# Designing a minibinder for a sigma factor-like protein

The target is a sigma factor-like helix-turn-helix DNA-binding protein from Paenibacillaceae.

Target sequence: MMNKDPFYGARTYAVQYQLDHTKGVRKLLSDRYLIAERRYKGDTDASDILIDLSRAIDMASLSDKQAEAVALVYGYWQLTQQEAGQVMQVSQKQVSTYLTGAIRAITAVFKEWEYGQIIVELAWEEEADYVAESGSNPYSIHS

Starting binder sequence: SISKEEKRRLFLEFVNIFLDEPLSPEEEKELLEKVIKIYGYEDLSDSIKKKMNKNYDFLEEEQ

Co-folded model of the target and the binder:
Amino acid sequence: MMNKDPFYGARTYAVQYQLDHTKGVRKLLSDRYLIAERRYKGDTDASDILIDLSRAIDMASLSDKQAEAVALVYGYWQLTQQEAGQVMQVSQKQVSTYLTGAIRAITAVFKEWEYGQIIVELAWEEEADYVAESGSNPYSIHS
Amino acid sequence: SISKEEKRRLFLEFVNIFLDEPLSPEEEKELLEKVIKIYGYEDLSDSIKKKMNKNYDFLEEEQ
Repeated sequence: MMNKDPFYGARTYAVQYQLDHTKGVRKLLSDRYLIAERRYKGDTDASDILIDLSRAIDMASLSDKQAEAVALVYGYWQLTQQEAGQVMQVSQKQVSTYLTGAIRAITAVFKEWEYGQIIVELAWEEEADYVAESGSNPYSIHS
Repeated sequence: SISKEEKRRLFLEFVNIFLDEPLSPEEEKELLEKVIKIYGYEDLSDSIKKKMNKNYDFLEEEQ
């Protein structure tokens, strides 16, 4: 069986994120767990953008409600906006408003950093499992 | 009750750990428990608890 040969059957695809626009930042937030699981091994741009997203969120000075909405919808639990509304005891529309404000603040950070279009190369799900299990990033920067 | 600044720091820490490097299972559980307790999420419906606990055996106590 040669299916696990690293040179056989590998597939990747490119995803674009326009980080000086709110649509691009929202797309990045939506995809962050996909990026963490499926990034092509050795793609330092994918690792760098996850680190930069974390730093941009820190620098955005989000309100308590904005931070809560981001954490519930885009964080570990990945709740829908309706579910986040139930948790936060507000309407789904209010969650959307918090998220829009948060995304604008994060986008402003990326604009200040002079970010534009970023391209991330991702592996397919089975390739991501193979790569992610075998490798910690030996070049991860302590930050 | 904790300050607004401390609540915000906790949530940003929660978000940031999943962007940078996976925590050990013990570290992840500890952070999630802290977030749940501080924000009062213990009394959520079973459907939301199940979704919150995909990798956390929190809902098995309810079976």

Every structure and binding effect described here is predicted by computation rather than measured.

## Trial 1

The starting binder has no reliably modelled position on the target, so its first-helix Val15 has no known partners. Would isoleucine in place of Val15 hurt the binder's grip?

No, predicted binding holds about steady, and the starting design stays. The slightly larger side chain leaves the binder's placement unresolved.

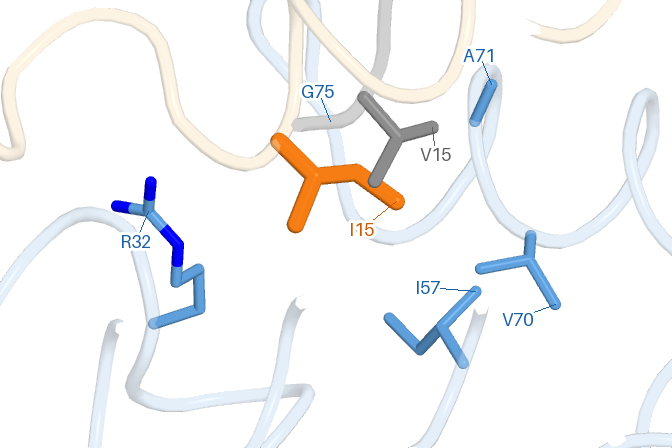
Isoleucine in place of Val15 near target Arg32, Ile57, Val70 and Ala71, with the old side chain gray, the new one orange and target residues blue. Only one of the repeated predictions is pictured each time, with dashes for its possible hydrogen bonds; the description keeps to bonds found in a majority of the models.

## Trial 2

The binder's Asn16, in the same helix, also has no dependable contacts. Does aspartate in place of Asn16 improve or worsen binding?

It worsens predicted binding. Aspartate adds negative charge and removes a hydrogen-bond donor, but without a trustworthy pose neither change can be blamed.

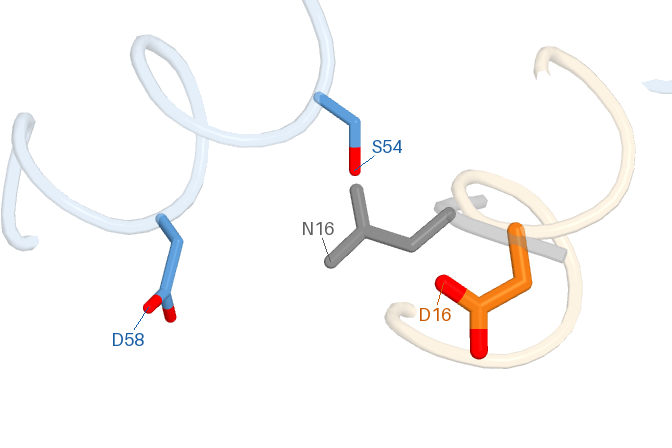
Aspartate in place of Asn16, with target Ser54 and Asp58.

## Trial 3

The binder's Lys4 lies early in the first helix, its partners unknown. Is phenylalanine in place of Lys4 an improvement on the best design so far?

No, it is a predicted step backward. Trading a charge for an aromatic ring leaves the docking uncertain, so contacts offer no explanation.

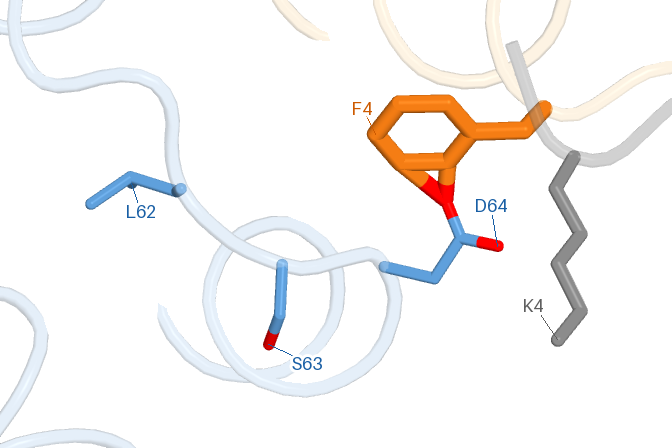
Phenylalanine in place of Lys4, with target Leu62, Ser63 and Asp64.

## Trial 4

The binder's Phe18 sits in the loop after the first helix, again without assignable contacts. Would glycine in place of Phe18 weaken the binder's hold?

No, predicted binding improves greatly, and this becomes the best design so far. The binder now settles into a credible pose, with Gly18 just brushing target Tyr33 and Tyr76. Glycine offers almost no contact surface, so the gain probably comes from removing an obstructing ring or letting the loop bend differently.

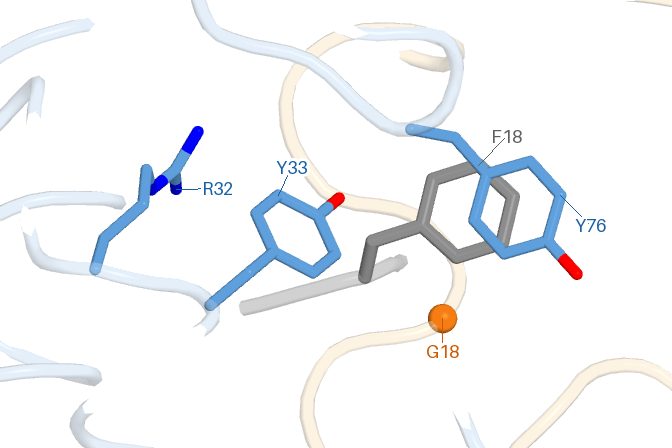
Glycine in place of Phe18, with target Arg32, Tyr33 and Tyr76.

## Trial 5

In the binder's second helix, Leu31 rests against target Tyr76 and Trp77. Does arginine in place of Leu31 help or harm binding?

It harms predicted binding severely. Arg31 finds no lasting partner on the target. These aromatic rings apparently suit a compact hydrophobic side chain much better than a long, charged one that is costly to bury.

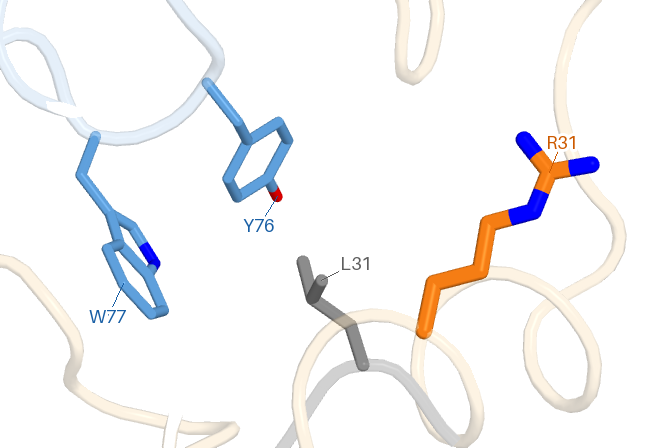
Arginine in place of Leu31, with target Tyr76 and Trp77.

## Trial 6

The binder's Phe11, in the first helix, lies against target Ala67, Glu68 and Ala71, while its third-helix Ser47 grazes target Glu83. Do tyrosine in place of Phe11 and threonine in place of Ser47 together beat the best design so far?

No, the pair is a setback in predicted binding. Tyr11 hydrogen-bonds to Glu68 but leaves Ala71, and Thr47 still only grazes Glu83. Binder Arg8 gains a salt bridge to target Asp64, while binder Leu12 loses Ala67. The new polar bonds may not repay the lost packing, though neither replacement is isolated.

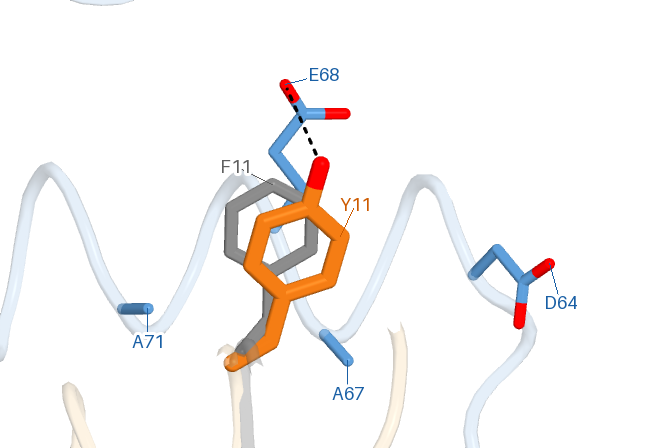
Tyrosine in place of Phe11, with target Asp64, Ala67, Glu68 and Ala71.

## Trial 7

The binder's third-helix Lys51 leans on target Leu79 and Glu83, forming a salt bridge with the latter. Would arginine in place of Lys51 hurt binding?

No, binding is expected to stay level, so lysine remains. Arg51 keeps those contacts and adds a hydrogen bond to the backbone of target Gln78, while binder Glu28 packs against target Tyr76. Either long, positive side chain seems adequate here.

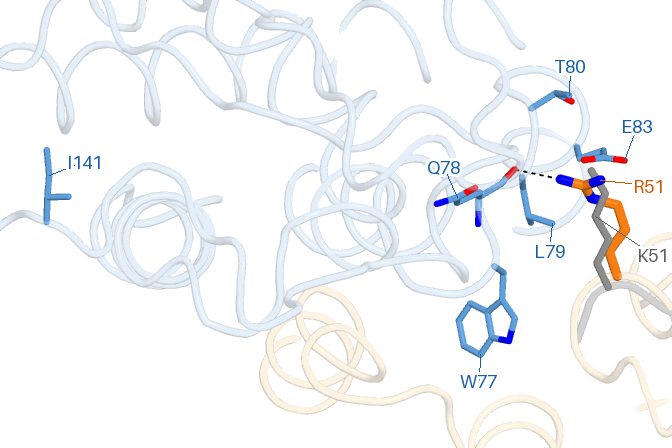
Arginine in place of Lys51, with target Gln78, Leu79 and Glu83.

## Trial 8

The binder's first-helix Leu12 touches target Ala67. Does glutamine in place of Leu12 strengthen or weaken binding?

Neither; the prediction looks neutral, and leucine stays. Gln12 has no persistent target contact and binder Phe11 also loses Ala67, while binder Arg8 gains a salt bridge to target Asp64. Either these changes offset each other or Leu12 contributes little.

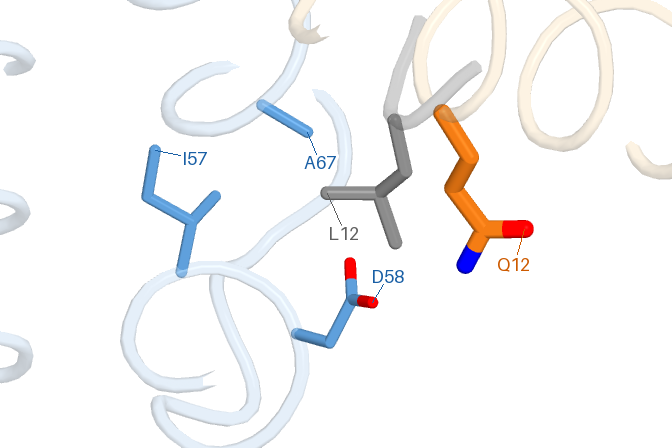
Glutamine in place of Leu12, with target Ile57, Asp58 and Ala67.

## Trial 9

The binder's loop residue Leu19 nestles against target Arg32 and Tyr33. Is aspartate in place of Leu19 an advance on the best design so far?

No, it is a large predicted step backward, and the binder no longer docks convincingly. Although aspartate could in principle pair with arginine, this spot probably needs hydrophobic cover for the arginine's stem and the tyrosine's ring.

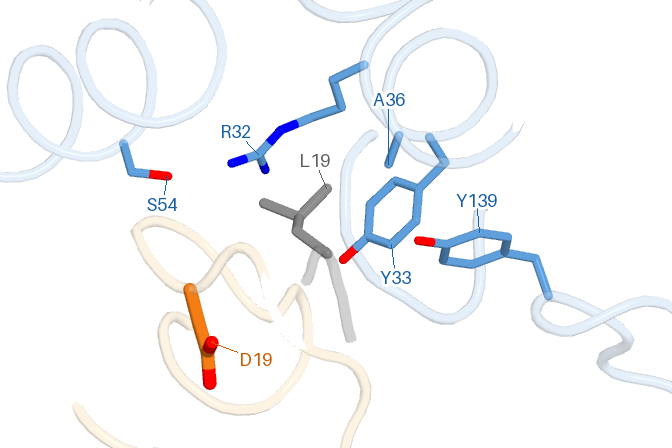
Aspartate in place of Leu19, overlaid on the earlier design's pose, with target Arg32, Tyr33 and Ala36.

## Trial 10

The binder's second-helix Glu28 hydrogen-bonds to target Tyr76. Would arginine in place of Glu28 loosen the binder's grip?

Yes, it weakens predicted binding. Arg28 makes no stable contact with the target. Glutamate readily accepts a hydrogen bond from a tyrosine hydroxyl, and arginine's donor-rich tip likely cannot take over that role.

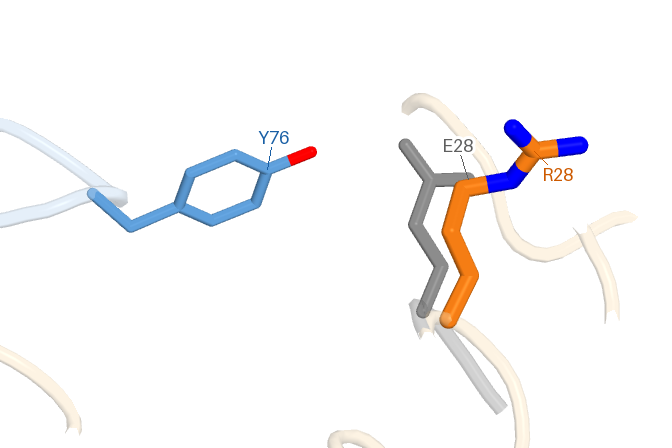
Arginine in place of Glu28, with target Tyr76.

## Trial 11

The binder's Phe11 covers target Ala67, Glu68 and Ala71, and its third-helix Ile48 meets target Glu83, Gln86 and Val87. Do tyrosine in place of Phe11 and valine in place of Ile48 improve or worsen binding?

Together they worsen predicted binding. Tyr11 again trades Ala71 for a hydrogen bond to Glu68, and the shorter Val48 reaches only Glu83. Binder Ser45 gains a hydrogen bond to Gln86, but binder Arg8 and Leu12 lose packing on target Asp64 and Ala67, respectively. Both tyrosine-containing pairs fare worse, which casts suspicion on Tyr11 without isolating it.

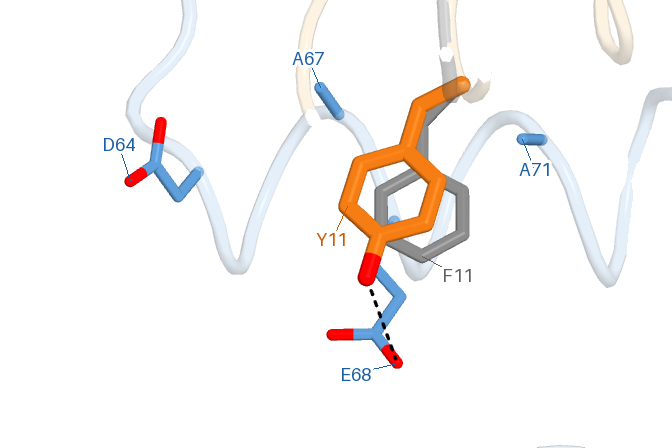
Tyrosine in place of Phe11, with target Asp64, Ala67, Glu68 and Ala71.

## Trial 12

The binder's Ile48 spans target Glu83, Gln86 and Val87. Is lysine in place of Ile48 an improvement on the best design so far?

No, predicted binding declines. Lys48 touches only Gln86 and forms no salt bridge with Glu83. Binder Glu28 gains packing on target Tyr76, and binder Met52 a backbone hydrogen bond to target Trp77. Isoleucine's hydrophobic bulk seems to matter more, as both lysine and valine lose Val87.

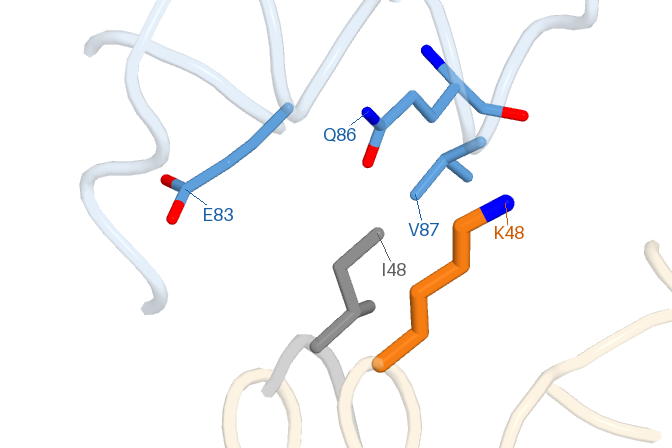
Lysine in place of Ile48, with target Glu83, Gln86 and Val87.

## Trial 13

The binder's Phe11 sits on target Ala67, Glu68 and Ala71. Its loop residue Ile17 touches target Tyr76 and hydrogen-bonds through its backbone to target Tyr33. Would leucine in place of Phe11 with alanine in place of Ile17 hurt binding?

No, predicted binding improves greatly, and both replacements enter the best design so far. Each smaller residue keeps its predecessor's contacts. Binder Lys7 now packs against and salt-bridges Glu68, binder Arg8 swaps packing on target Asp64 for a salt bridge, and binder Leu12 loses Ala67. Less bulk may let the helix seat better, though the credit cannot be divided between the replacements.

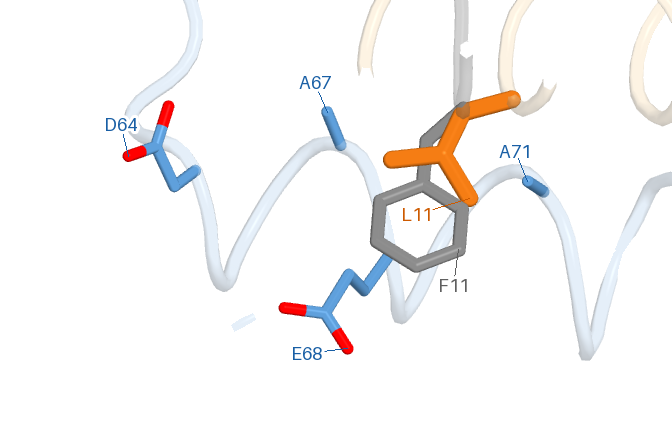
Leucine in place of Phe11, with target Asp64, Ala67, Glu68 and Ala71.

## Trial 14

The binder's Val15 now fits against target Ile57, Val70 and Ala71, its backbone hydrogen-bonding to target Arg32 and Tyr33. In this setting, does isoleucine in place of Val15 help or harm binding?

It harms predicted binding. Ile15 keeps the packing but loses the bond to Tyr33, and binder Arg8 slips off target Ala67. The extra carbon may crowd a snug site, a cost that could have been hidden in trial 1 by the unsettled pose.

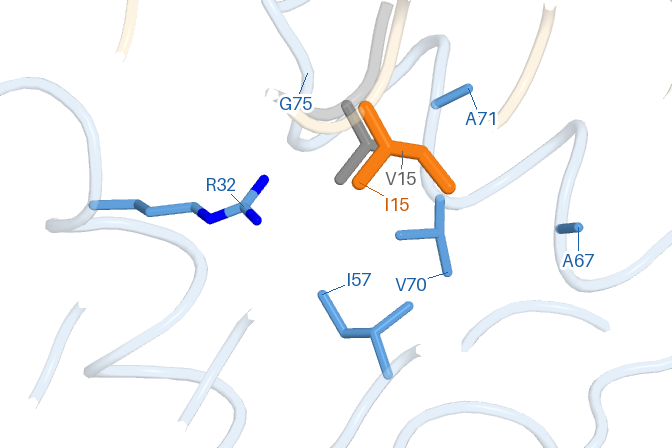
Isoleucine in place of Val15, with target Arg32, Ile57, Val70 and Ala71.

## Trial 15

The binder's third-helix Met52 rests on target Trp77. Does phenylalanine in place of Met52 outdo the best design so far?

Yes, it is a predicted improvement and is carried forward. Phe52 keeps Trp77 and also reaches target Leu79 and Val87. The broad ring probably fills this hydrophobic patch more fully, outweighing the packing that binder Lys7, Leu11 and Glu28 lose on target Glu68, Ala67 and Tyr76, respectively.

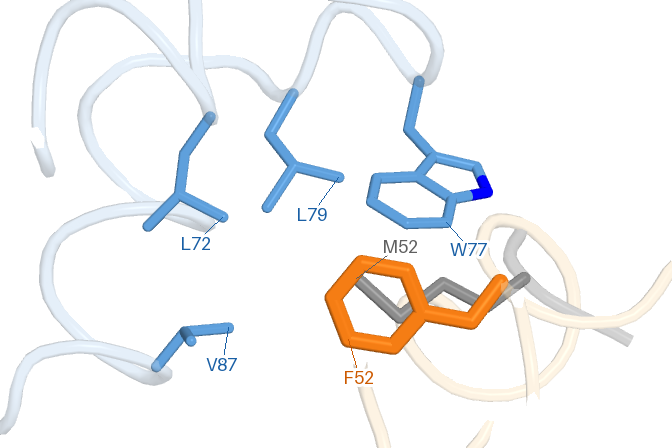
Phenylalanine in place of Met52, with target Leu72, Trp77, Leu79 and Val87.

## Trial 16

The binder's Leu11 contacts target Glu68 and Ala71. Its Val15 touches target Val70 and Ala71, with a backbone hydrogen bond to target Arg32. Would alanine in place of Leu11 with isoleucine in place of Val15 weaken the binder's hold?

Yes, predicted binding weakens. Ala11 touches only target Ala67, while Ile15 keeps valine's contacts and adds target Ile57. The binder's second and third helices gain some packing, but its Arg8 leaves Ala67 and its Asn16 loses a hydrogen bond to Arg32. Enlarging one side chain apparently does not make up for shrinking its neighbor.

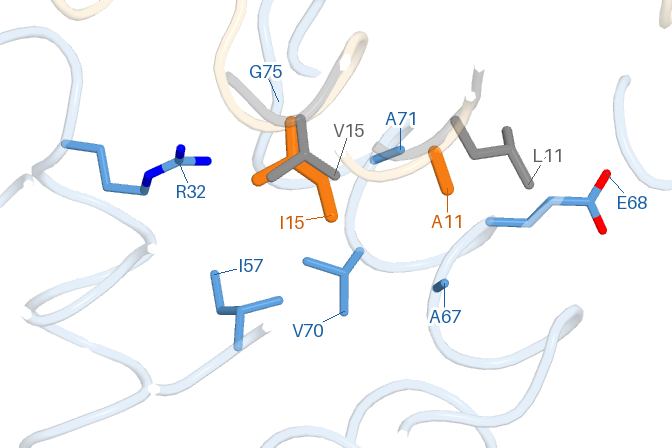
Alanine in place of Leu11 and isoleucine in place of Val15, with target Ile57, Ala67, Glu68, Val70 and Ala71.

## Trial 17

The binder's Leu11 lies across target Glu68 and Ala71. On its own, does alanine in place of Leu11 improve or worsen binding?

It worsens predicted binding sharply. Ala11 touches target Ala67 and Glu68 but misses Ala71. Despite some new contacts elsewhere, binder Phe14 loses its backbone hydrogen bond with target Tyr76, and binder Tyr39 leaves target Leu72. Alanine likely leaves a gap that shifts the interface, and the milder loss in trial 16 suggests Ile15 partly compensates.

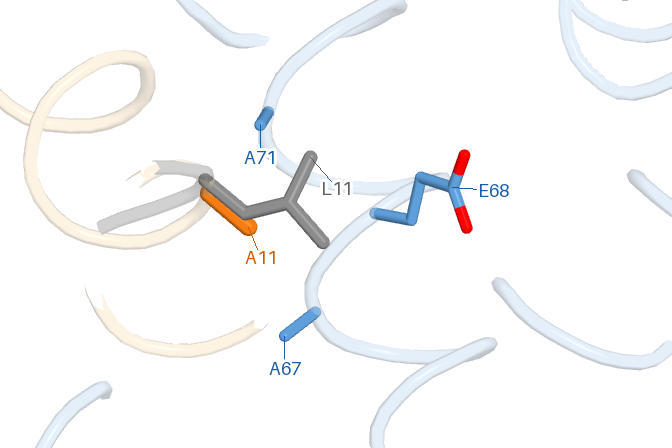
Alanine in place of Leu11, with target Ala67, Glu68 and Ala71.

## Trial 18

The binder's Asn55, in a loop after the third helix, makes no regular contact with the target. Is aspartate in place of Asn55 an improvement on the best design so far?

No, it is a predicted step backward. Asp55 also stays clear of the target, and binder Arg8 loses its packing on target Ala67. The contacts do not explain how this distant replacement acts.

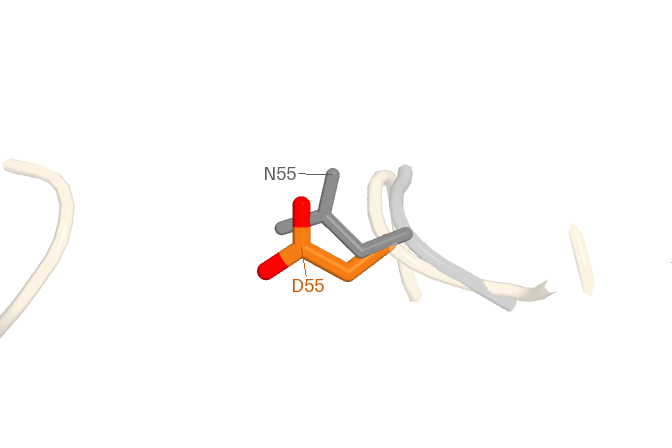
Aspartate in place of Asn55, with no target residue close enough to draw.

## Trial 19

The binder's Leu11 meets target Glu68 and Ala71, while its loop residue Glu21 has no consistent target partner. Would alanine in place of Leu11 with lysine in place of Glu21 hurt binding?

Yes, predicted binding falls steeply. Ala11 reaches only target Ala67, and Lys21 finds no partner. Binder Phe52 gains target Leu72, while binder Arg8 loses Ala67. Since Ala11 alone causes a large loss, it probably accounts for this one too.

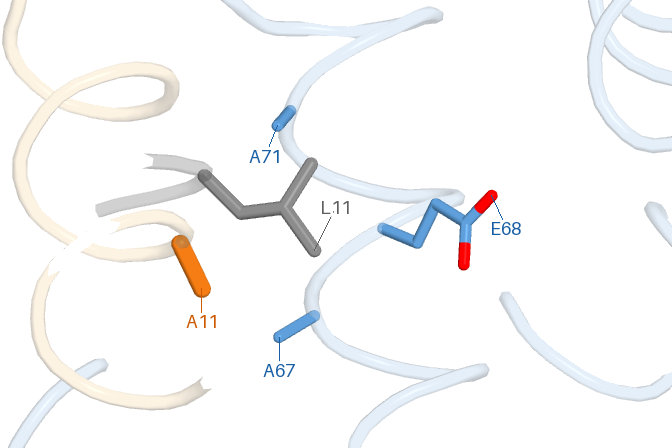
Alanine in place of Leu11, with target Ala67, Glu68 and Ala71.

## The best design overall

The best design comes from trial 15. It carries leucine in place of Phe11, alanine in place of Ile17, glycine in place of Phe18 and phenylalanine in place of Met52. Its interface is modelled with confidence, and it is predicted to bind far better than the starting design.

Final binder sequence: SISKEEKRRLLLEFVNAGLDEPLSPEEEKELLEKVIKIYGYEDLSDSIKKKFNKNYDFLEEEQ

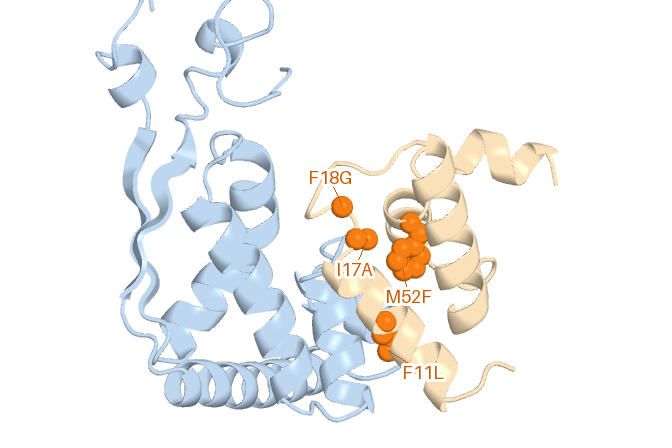
The whole final complex, with the target pale blue, the binder pale orange and the side chains that differ from the start as orange spheres.

## What this target wants from a binder

Along the binder's first helix, the predictions favor moderately sized hydrophobic side chains: Leu11 against target Glu68 and Ala71, and Val15 against target Val70 and Ala71. Binder Lys7 and Arg8 supply positive charges for target Glu68 and Asp64, while binder Asn16 hydrogen-bonds to target Arg32 and Ser54. In the following loop, the favored arrangement is a small Ala17 and Gly18, then a hydrophobic Leu19 against target Arg32 and Tyr33.

Around target Tyr76 and Trp77, the predictions favor a hydrophobic Leu31 and a hydrogen-bond acceptor, Glu28, on the binder. Its Phe14, Leu23 and Val35 also line this patch, and its Tyr39 meets target Glu68, Leu72 and Val87, though none of these is varied. The binder's third helix does best with Ile48 and an aromatic Phe52 against target Val87 and its neighbors, plus lysine or arginine at 51 for target Glu83.

The predictions argue against charged side chains at binder positions 19, 31 and 48, arginine at 28, aspartate at 16 or 55, phenylalanine at 4 or 18, isoleucine at 15, and alanine or probably tyrosine at 11. Overall, they favor well-fitted hydrophobic packing, which added polar bonds do not reliably replace.